# Designing a minibinder for an XRE family regulator

The target is an XRE family transcriptional regulator from Bacteroidota.

Target sequence: MSYEKIFKKLQEKYTIEEIAESMMIPAELTEEQEKESREALRQLRLKLQRERTEAEKIRYDTLRLRFQMEDYLKEKEFSPEKSFGKCLEEYIHALRKTKKAFAGDIGIHYTRLSRILHGKEEPNLALMYRLEKHSGQLIPAILWWKLMIKKQEHQIRMDEKTRIEEGRKVKNALESRRPDAPDSSGA

Starting binder: SSKKFKKLKKILKKMIVYFKKNGPPDNKELYILLLKAIIKEAEKYPDDEDAEEAIDLALEAVLVLES

Modelled complex:
């Protein structure tokens, strides 16, 4: 049973806070361990209050985008509003940068970036590696690649014109039905 | 809802400290699913300060687990 299936079943029965409480580590602390935990929590709180920088907020926004991409990639259906270009636009927005500045960061011309953002040009693997590096590995290249694969799968399923046109170029195609012997049933 | 997120913040802070001290657990994928779920729930309350803080803590916990 995958962790995702296990977690989904838990959510059907319990509130999120009940699940979180049951998963808190260590679930059963000694008094000494609890005292140490409280002191470490105090130090963490002081650090977070002191170290809230724009860079840290950008990292959080980037990580949230990664999660949205991961959730979308689990969906069966292709959604144009969650395409490579749209996700890249959201990434640039999370950086609080102009598209022109970002194009410079990743070493491409602005016109090429614009075409990629609008779905007029397909991104290549080189760009996907640059996006991974640019994000400090928060959004790995494989997620960008999977967005492209999801679009291509959709195109294959939906592009009847190309299917018909290319099919006309084929000779001696196998029979459209399964090779049903006279006494076999279709299935 | 503010009461729910105050509780979740306390739990998340303890998790962060524990993960930093002990490293990621063998079932870290299950923790990441919980953290994602907390973020999704808190996003329903964009004007709740405790919900926003819970999101930040959950994101920090993921970064610690993946470091």
């Amino acid at each position: 049973m995958s962790y995702e299936k296990i977690f989904k079943k838990l959510q059907e029965k319990y509130t999120i806070e009940e699940i979180a409480e049951s998963m808190m580590i260590p679930a059963e602390l000694t008094e000494e361990q609890e005292k140490e935990s409280r002191e470490a929590l105090r130090q963490l709180r002081l650090k977070l209050q002191r170290e809230r920088t724009e860079a840290e907020k950008i990292r959080y926004d980037t990580l949230r985008l990664r999660f949205q991409m991961e959730d979308y990639l689990k969906e069966k259906e292709f959604s144009p509003e969650k395409s490579f270009g749209k996700c890249l636009e959201e990434y640039i927005h999370a950086l609080r940068k102009t598209k022109k500045a970002f194009a410079g960061d990743i070493g491409i011309h602005y016109t090429r970036l614009s075409r990629i953002l609008h779905g007029k040009e397909e991104p290549n693997l080189a760009l996907m590696y640059r996006l991974e590096k640019h994000s400090g590995q928060l959004i790995p290249a494989i997620l960008w690649w999977k967005l492209m694969i999801k679009k291509q799968e959709h195109q294959i399923r939906m592009d009847e014109k190309t299917r018909i046109e290319e099919g006309r170029k084929v000779k001696n195609a196998l029979e459209s039905r399964r090779p049903d012997a006279p006494d076999s049933s279709g299935a | 809802s503010s009461k729910k997120f105050k509780k979740l913040k306390k739990i998340l802070k303890k998790m962060i400290v524990y993960f930093k001290k002990n490293g990621p657990p063998d079932n870290k994928e299950l923790y990441i699913l919980l953290l994602k779920a907390i973020i999704k729930e808190a996003e329903k309350y964009p004007d709740d300060e405790d919900a926003e803080e819970a999101i930040d803590l959950a994101l920090e916990a993921v970064l610690v687990l993946e470091s």

All structures and outcomes here are computed predictions, with no affinity measurements behind them.

## Trial 1: Pro25Asn

Problem: What does Pro25Asn do in the binder's first loop?

Solution: Predicted binding is weaker, so the starting design remains the parent. Neither residue steadily touches the target, yet binder Met15, Asn27 and Leu30 lose contacts with target Met23, Tyr3 and Phe7, respectively. Proline's rigidity may help position them.

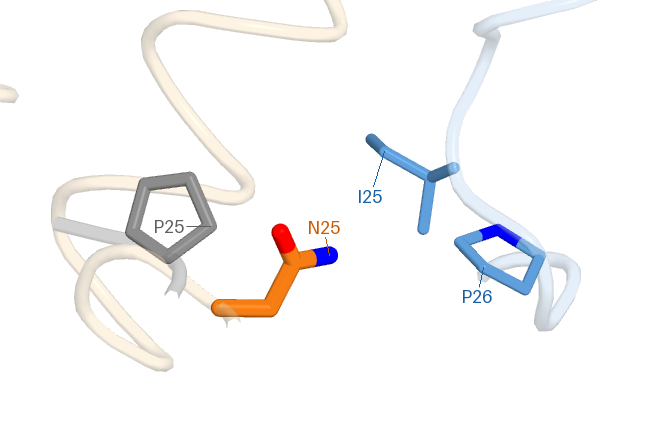
Pro25Asn near target Ile25 and Pro26, with the old side chain gray, the new orange and target residues blue. Here and below, any dashes link polar atoms that lie close in one sampled model; the discussion ignores those that don't recur across predictions.

## Trial 2: Glu29Lys/Ala37Phe

Problem: How does Glu29Lys/Ala37Phe, in helix 2, fare?

Solution: It ranks lower and is dropped. Lys29 gives up glutamate's contact with target Tyr3. Phe37 meets target Phe7 just as alanine does, adding bulk without a new partner. Either mutation could be responsible.

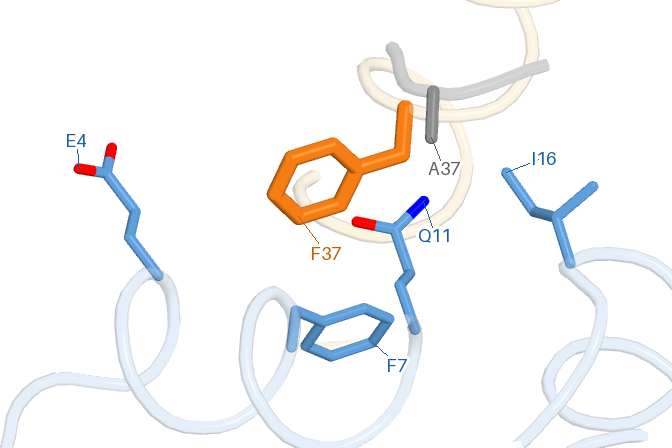
Ala37Phe with target Glu4, Phe7, Gln11 and Ile16.

## Trial 3: Leu8Ile/Leu33Arg/Glu43Ser

Problem: What follows from Leu8Ile/Leu33Arg/Glu43Ser, across helices 1 and 2?

Solution: Predicted affinity falls, and the parent stays. Ile8 still touches target Glu17. Arg33 forms a salt bridge with target Glu4, but leaves Tyr3 and lies near the like-charged Lys74. Ser43 loses glutamate's bridge to target Arg64. Together, these costs seem to outweigh the new pairing.

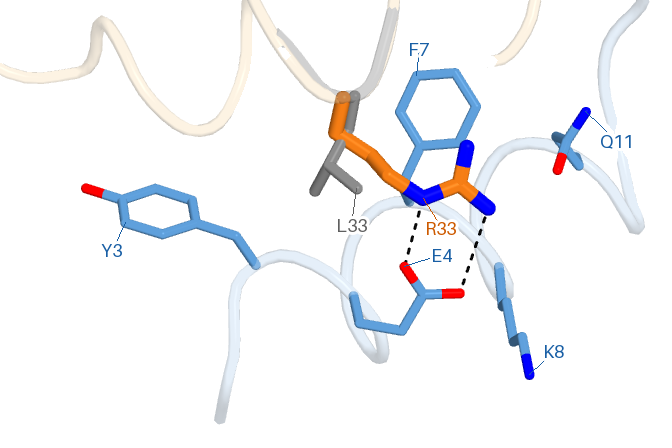
Leu33Arg with target Tyr3, Glu4 and Phe7.

## Trial 4: Ala37Gly

Problem: What happens with Ala37Gly, in helix 2?

Solution: The mutation is predicted to destabilize the complex and is discarded. Alanine's methyl group rests against target Phe7, which glycine hardly reaches, and helix 1 contacts rearrange. Glycine's flexibility may also loosen helix 2.

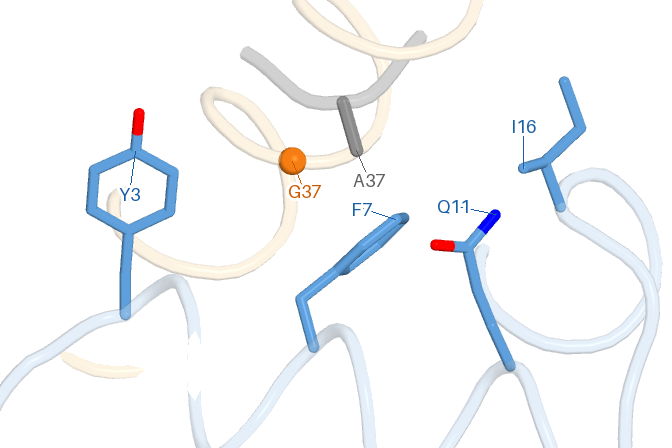
Ala37Gly with target Tyr3, Phe7, Gln11 and Ile16.

## Trial 5: Ala37Phe/Leu63Val

Problem: How does Ala37Phe/Leu63Val, in helices 2 and 3, compare with the parent?

Solution: It ranks far lower and is rejected. In the parent, Ala37 touches target Phe7, and binder Leu63 touches target Tyr60 and Leu63. The variant cannot be placed reliably on the target, so contacts cannot explain the result.

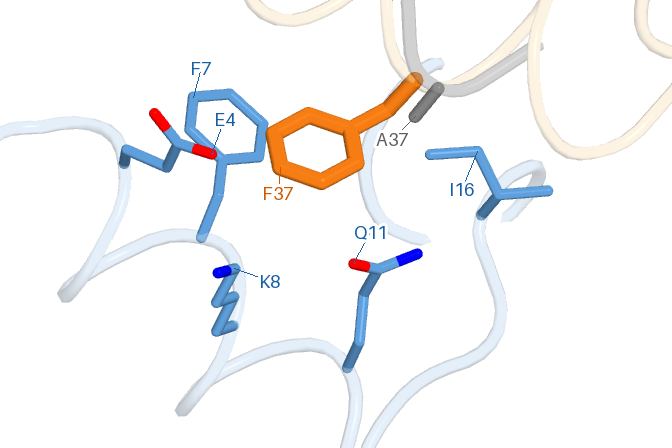
Ala37Phe with target Glu4, Phe7 and Gln11.

## Trial 6: Lys20Phe/Asp56Tyr

Problem: What is the effect of Lys20Phe/Asp56Tyr, in helices 1 and 3?

Solution: Predicted binding is stronger, making this the new parent. Tyr56 trades aspartate's salt bridge with target Arg52 for packing against it, and still touches Tyr60. Binder Glu53 takes over the bridge. Position 20 has no lasting target contact either way, so tyrosine is the likelier contributor, though it is not tested alone.

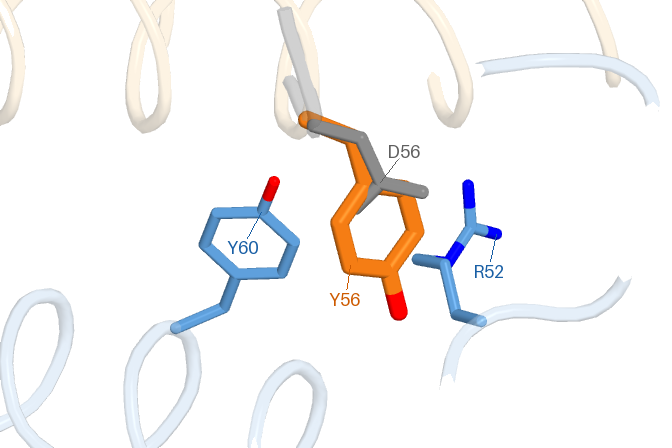
Asp56Tyr with target Arg52 and Tyr60.

## Trial 7: Leu33Ile

Problem: What does Leu33Ile change in helix 2?

Solution: The variant is expected to be a weaker binder, so leucine stays. Both side chains touch target Tyr3, Glu4 and Phe7, but nearby contacts with target Ile16 and Ile19 disappear. Isoleucine branches closer to the backbone, which may shift the helix.

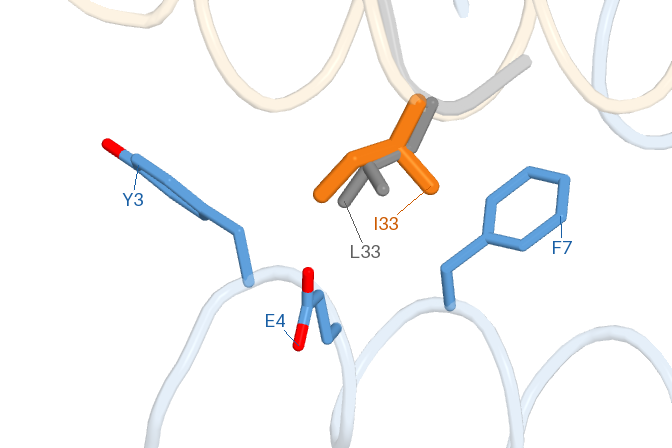
Leu33Ile with target Tyr3, Glu4 and Phe7.

## Trial 8: Ile38Arg

Problem: How does Ile38Arg, in helix 2, affect the complex?

Solution: Predicted affinity falls, and isoleucine is retained. Arginine keeps the contact with target Ile16 and adds a salt bridge to Glu17. However, binder Leu8 loses both those partners and binder Lys4 loses Glu17, suggesting that the long side chain displaces useful packing.

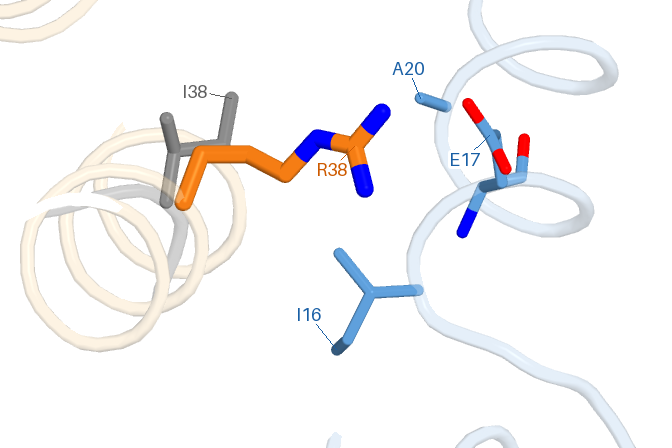
Ile38Arg with target Ile16, Glu17 and Ala20.

## Trial 9: Glu66Lys

Problem: What comes of Glu66Lys, at the end of helix 3?

Solution: The design ranks lower and is set aside. Glutamate's salt bridge to target Arg66 gives way to two neighboring positive charges, which probably repel. Binder Glu53 also loses its bridge to target Arg52.

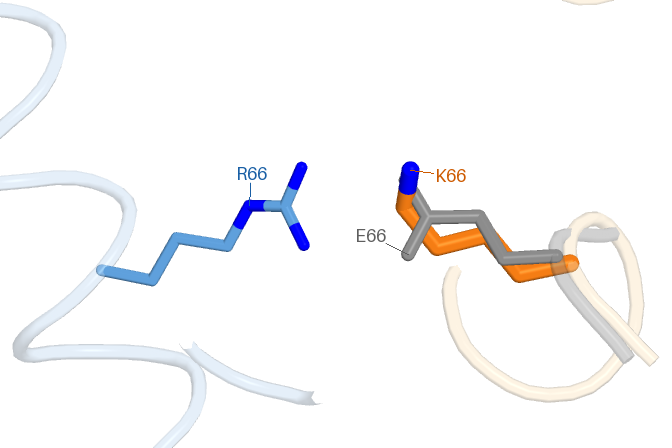
Glu66Lys with target Arg66.

## Trial 10: Lys36Arg

Problem: What does Lys36Arg do in helix 2?

Solution: It is predicted to stabilize the complex and joins the parent. Lysine touches target Phe67 and pairs with Glu70. Arginine keeps both interactions, adding a bridge to Asp71 and a hydrogen bond to the Phe67 backbone. Its broad guanidinium group can serve several acceptors at once, which likely explains the gain even with target Lys74 still close.

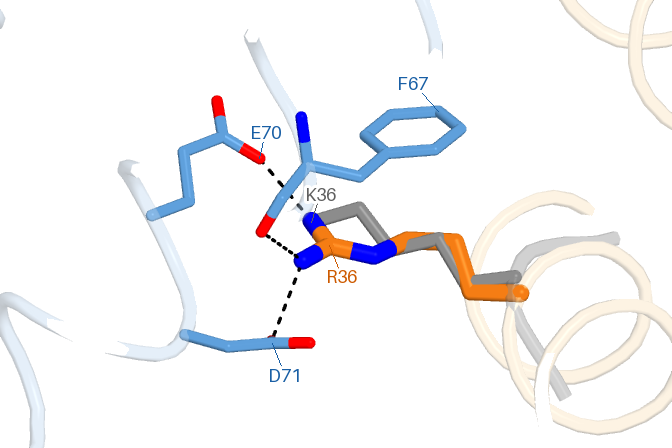
Lys36Arg with target Phe67, Glu70 and Asp71.

## Trial 11: Asp26Asn/Tyr56Phe

Problem: How does Asp26Asn/Tyr56Phe, in the first loop and helix 3, fare?

Solution: Predicted binding is weaker, leaving the parent unchanged. Position 26 only grazes target Tyr3 in both designs, and Phe56 keeps tyrosine's partners, target Arg52 and Tyr60. Binder Ile55 and Leu59 lose touch with target Arg64 and Phe67, respectively, but the cause is unclear.

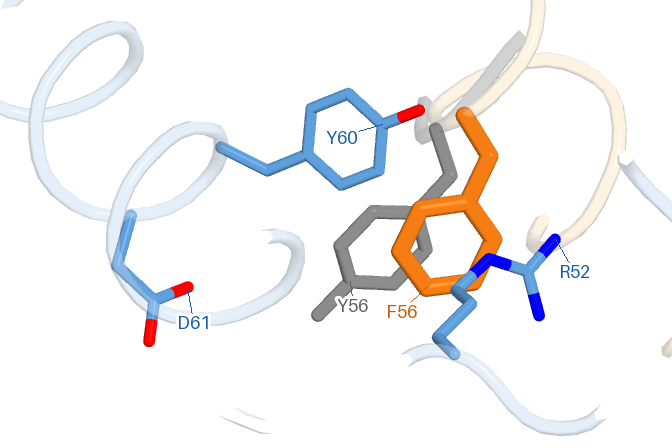
Tyr56Phe with target Arg52, Tyr60 and Asp61.

## Trial 12: Leu30Met/Leu59Ala

Problem: What results from Leu30Met/Leu59Ala, in helices 2 and 3?

Solution: Predicted affinity falls sharply, and neither mutation is kept. Met30 swaps target Met23 for Ile6 while holding Tyr3 and Phe7. Leu59 spans target Tyr60, Leu63, Arg64 and Phe67, whereas alanine reaches only Tyr60. That lost packing is the more plausible cause, though the two effects are not separated.

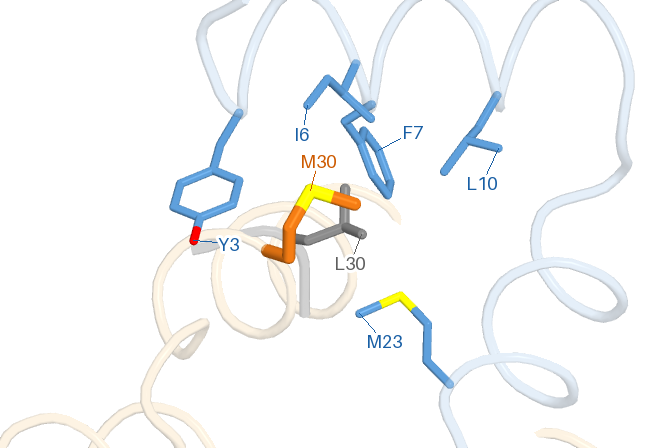
Leu30Met with target Tyr3, Ile6, Phe7 and Met23.

## Trial 13: Arg36Lys/Glu53Asp/Leu63Phe

Problem: Where does Arg36Lys/Glu53Asp/Leu63Phe, in helices 2 and 3, rank?

Solution: It ranks far below the parent and is discarded. Lys36 undoes the gain of trial 10, losing target Asp71 and the backbone hydrogen bond. The shorter Asp53 no longer pairs with target Arg52. Phe63 keeps leucine's partners and adds target Leu138, but its own effect is unknown.

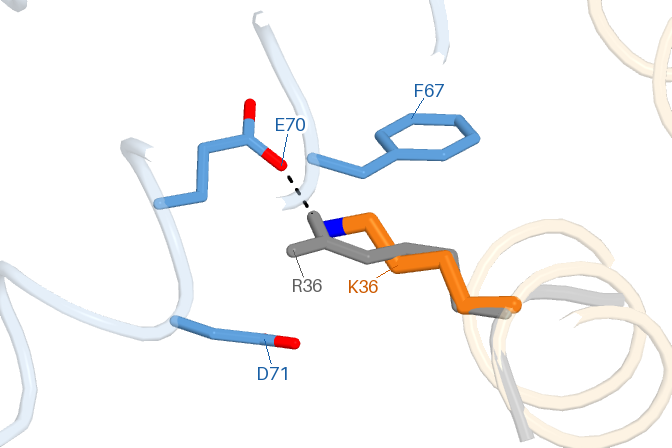
Arg36Lys with target Phe67, Glu70 and Asp71.

## Trial 14: Glu29Ala/Leu34Phe/Arg36Asn

Problem: What does Glu29Ala/Leu34Phe/Arg36Asn do to helix 2's interface?

Solution: A weaker binder is expected, so the parent stands. Ala29 still touches target Tyr3, and Phe34 adds target Ile16 to leucine's contacts. Asn36 hydrogen-bonds to target Asp71 but forfeits arginine's salt bridges and backbone bond, plausibly the main cost.

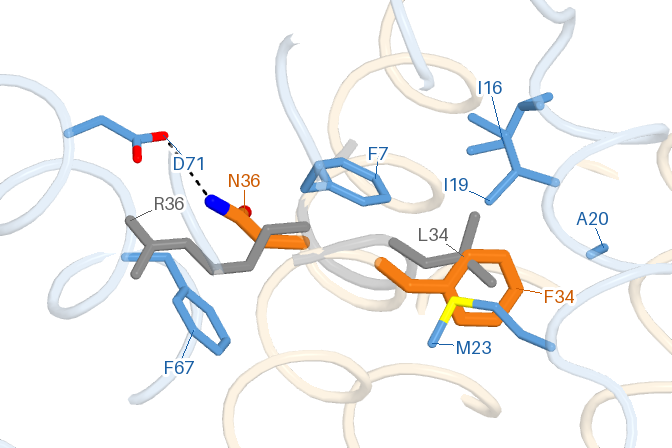
Leu34Phe and Arg36Asn with target Phe7, Ile16, Met23, Phe67 and Asp71.

## Trial 15: Lys13Ile/Lys21Leu/Leu35Phe

Problem: How does Lys13Ile/Lys21Leu/Leu35Phe, in helices 1 and 2, compare?

Solution: Predicted affinity rises, and all three mutations enter the parent. The two lysines only brush the target. Ile13 now nestles against target Leu44 and Leu48, and Leu21 against target Glu36, Ser37 and Ala40. Position 35 has no steady target partner before or after. Added nonpolar packing probably helps, although no single mutation can be credited.

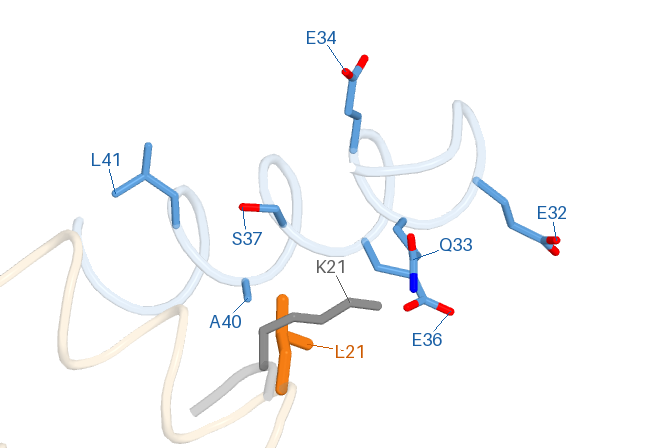
Lys21Leu with target Gln33, Glu36, Ser37 and Ala40.

## Trial 16: Arg36Phe/Glu60Val

Problem: What is the outcome of Arg36Phe/Glu60Val, in helices 2 and 3?

Solution: Predicted binding is far weaker, and the pair is rejected. Phe36 retains only the packing against target Phe67. Val60 touches target Tyr60 but loses glutamate's hydrogen bond to it and salt bridge to Lys47. Both sites seem to need polar groups that these side chains lack.

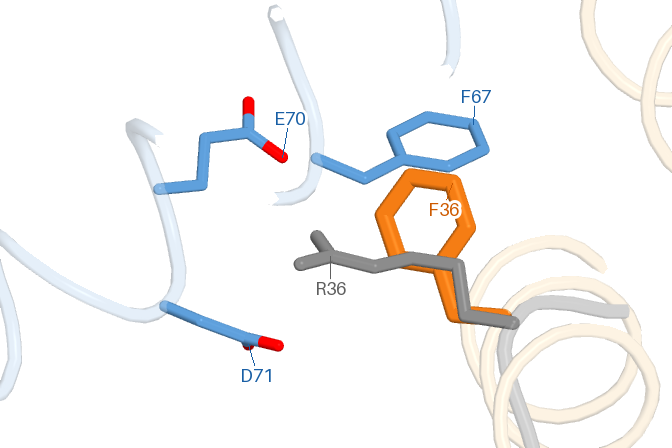
Arg36Phe with target Phe67, Glu70 and Asp71.

## What this target wants

The best design comes from trial 15 and ranks far above the start, with a confidently predicted interface. It carries Lys13Ile/Lys20Phe/Lys21Leu/Leu35Phe/Lys36Arg/Asp56Tyr.

Final binder: SSKKFKKLKKILIKMIVYFFLNGPPDNKELYILLFRAIIKEAEKYPDDEDAEEAIYLALEAVLVLES

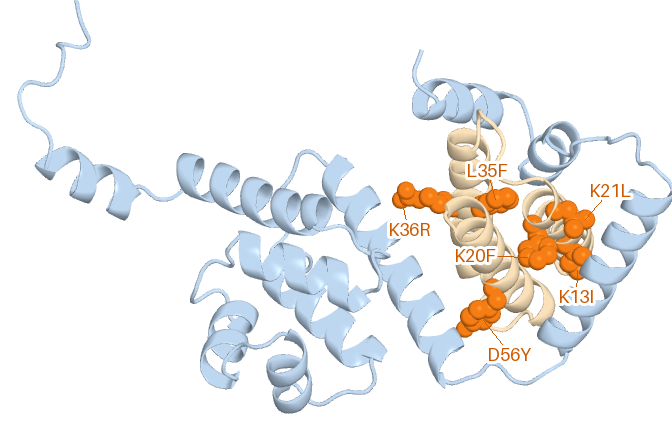
The final complex, with the target pale blue, the binder pale orange and side chains that differ from the start as orange spheres.

The predictions favor nonpolar packing from all three binder helices. Ile13 and Leu21 lie along the target helix running from Glu36 to Leu48. Leu30, Leu33, Leu34 and the small Ala37 surround target Phe7, while Ile38 meets target Ile16. Tyr56, Leu59 and Leu63 gather around target Tyr60.

They also favor matched charges, with the clearest evidence for Arg36 against target Glu70 and Asp71, and Glu66 against target Arg66. Glutamates at 43, 53 and 60 pair with target Arg64, Arg52 and Lys47, though they are changed only in combinations.

The models argue against replacing Pro25, and against isoleucine at 33, glycine at 37, arginine at 38 and lysine at 66. With less certainty, they disfavor a bulky residue at 37 or a small one at 59, and a new salt bridge that costs existing packing.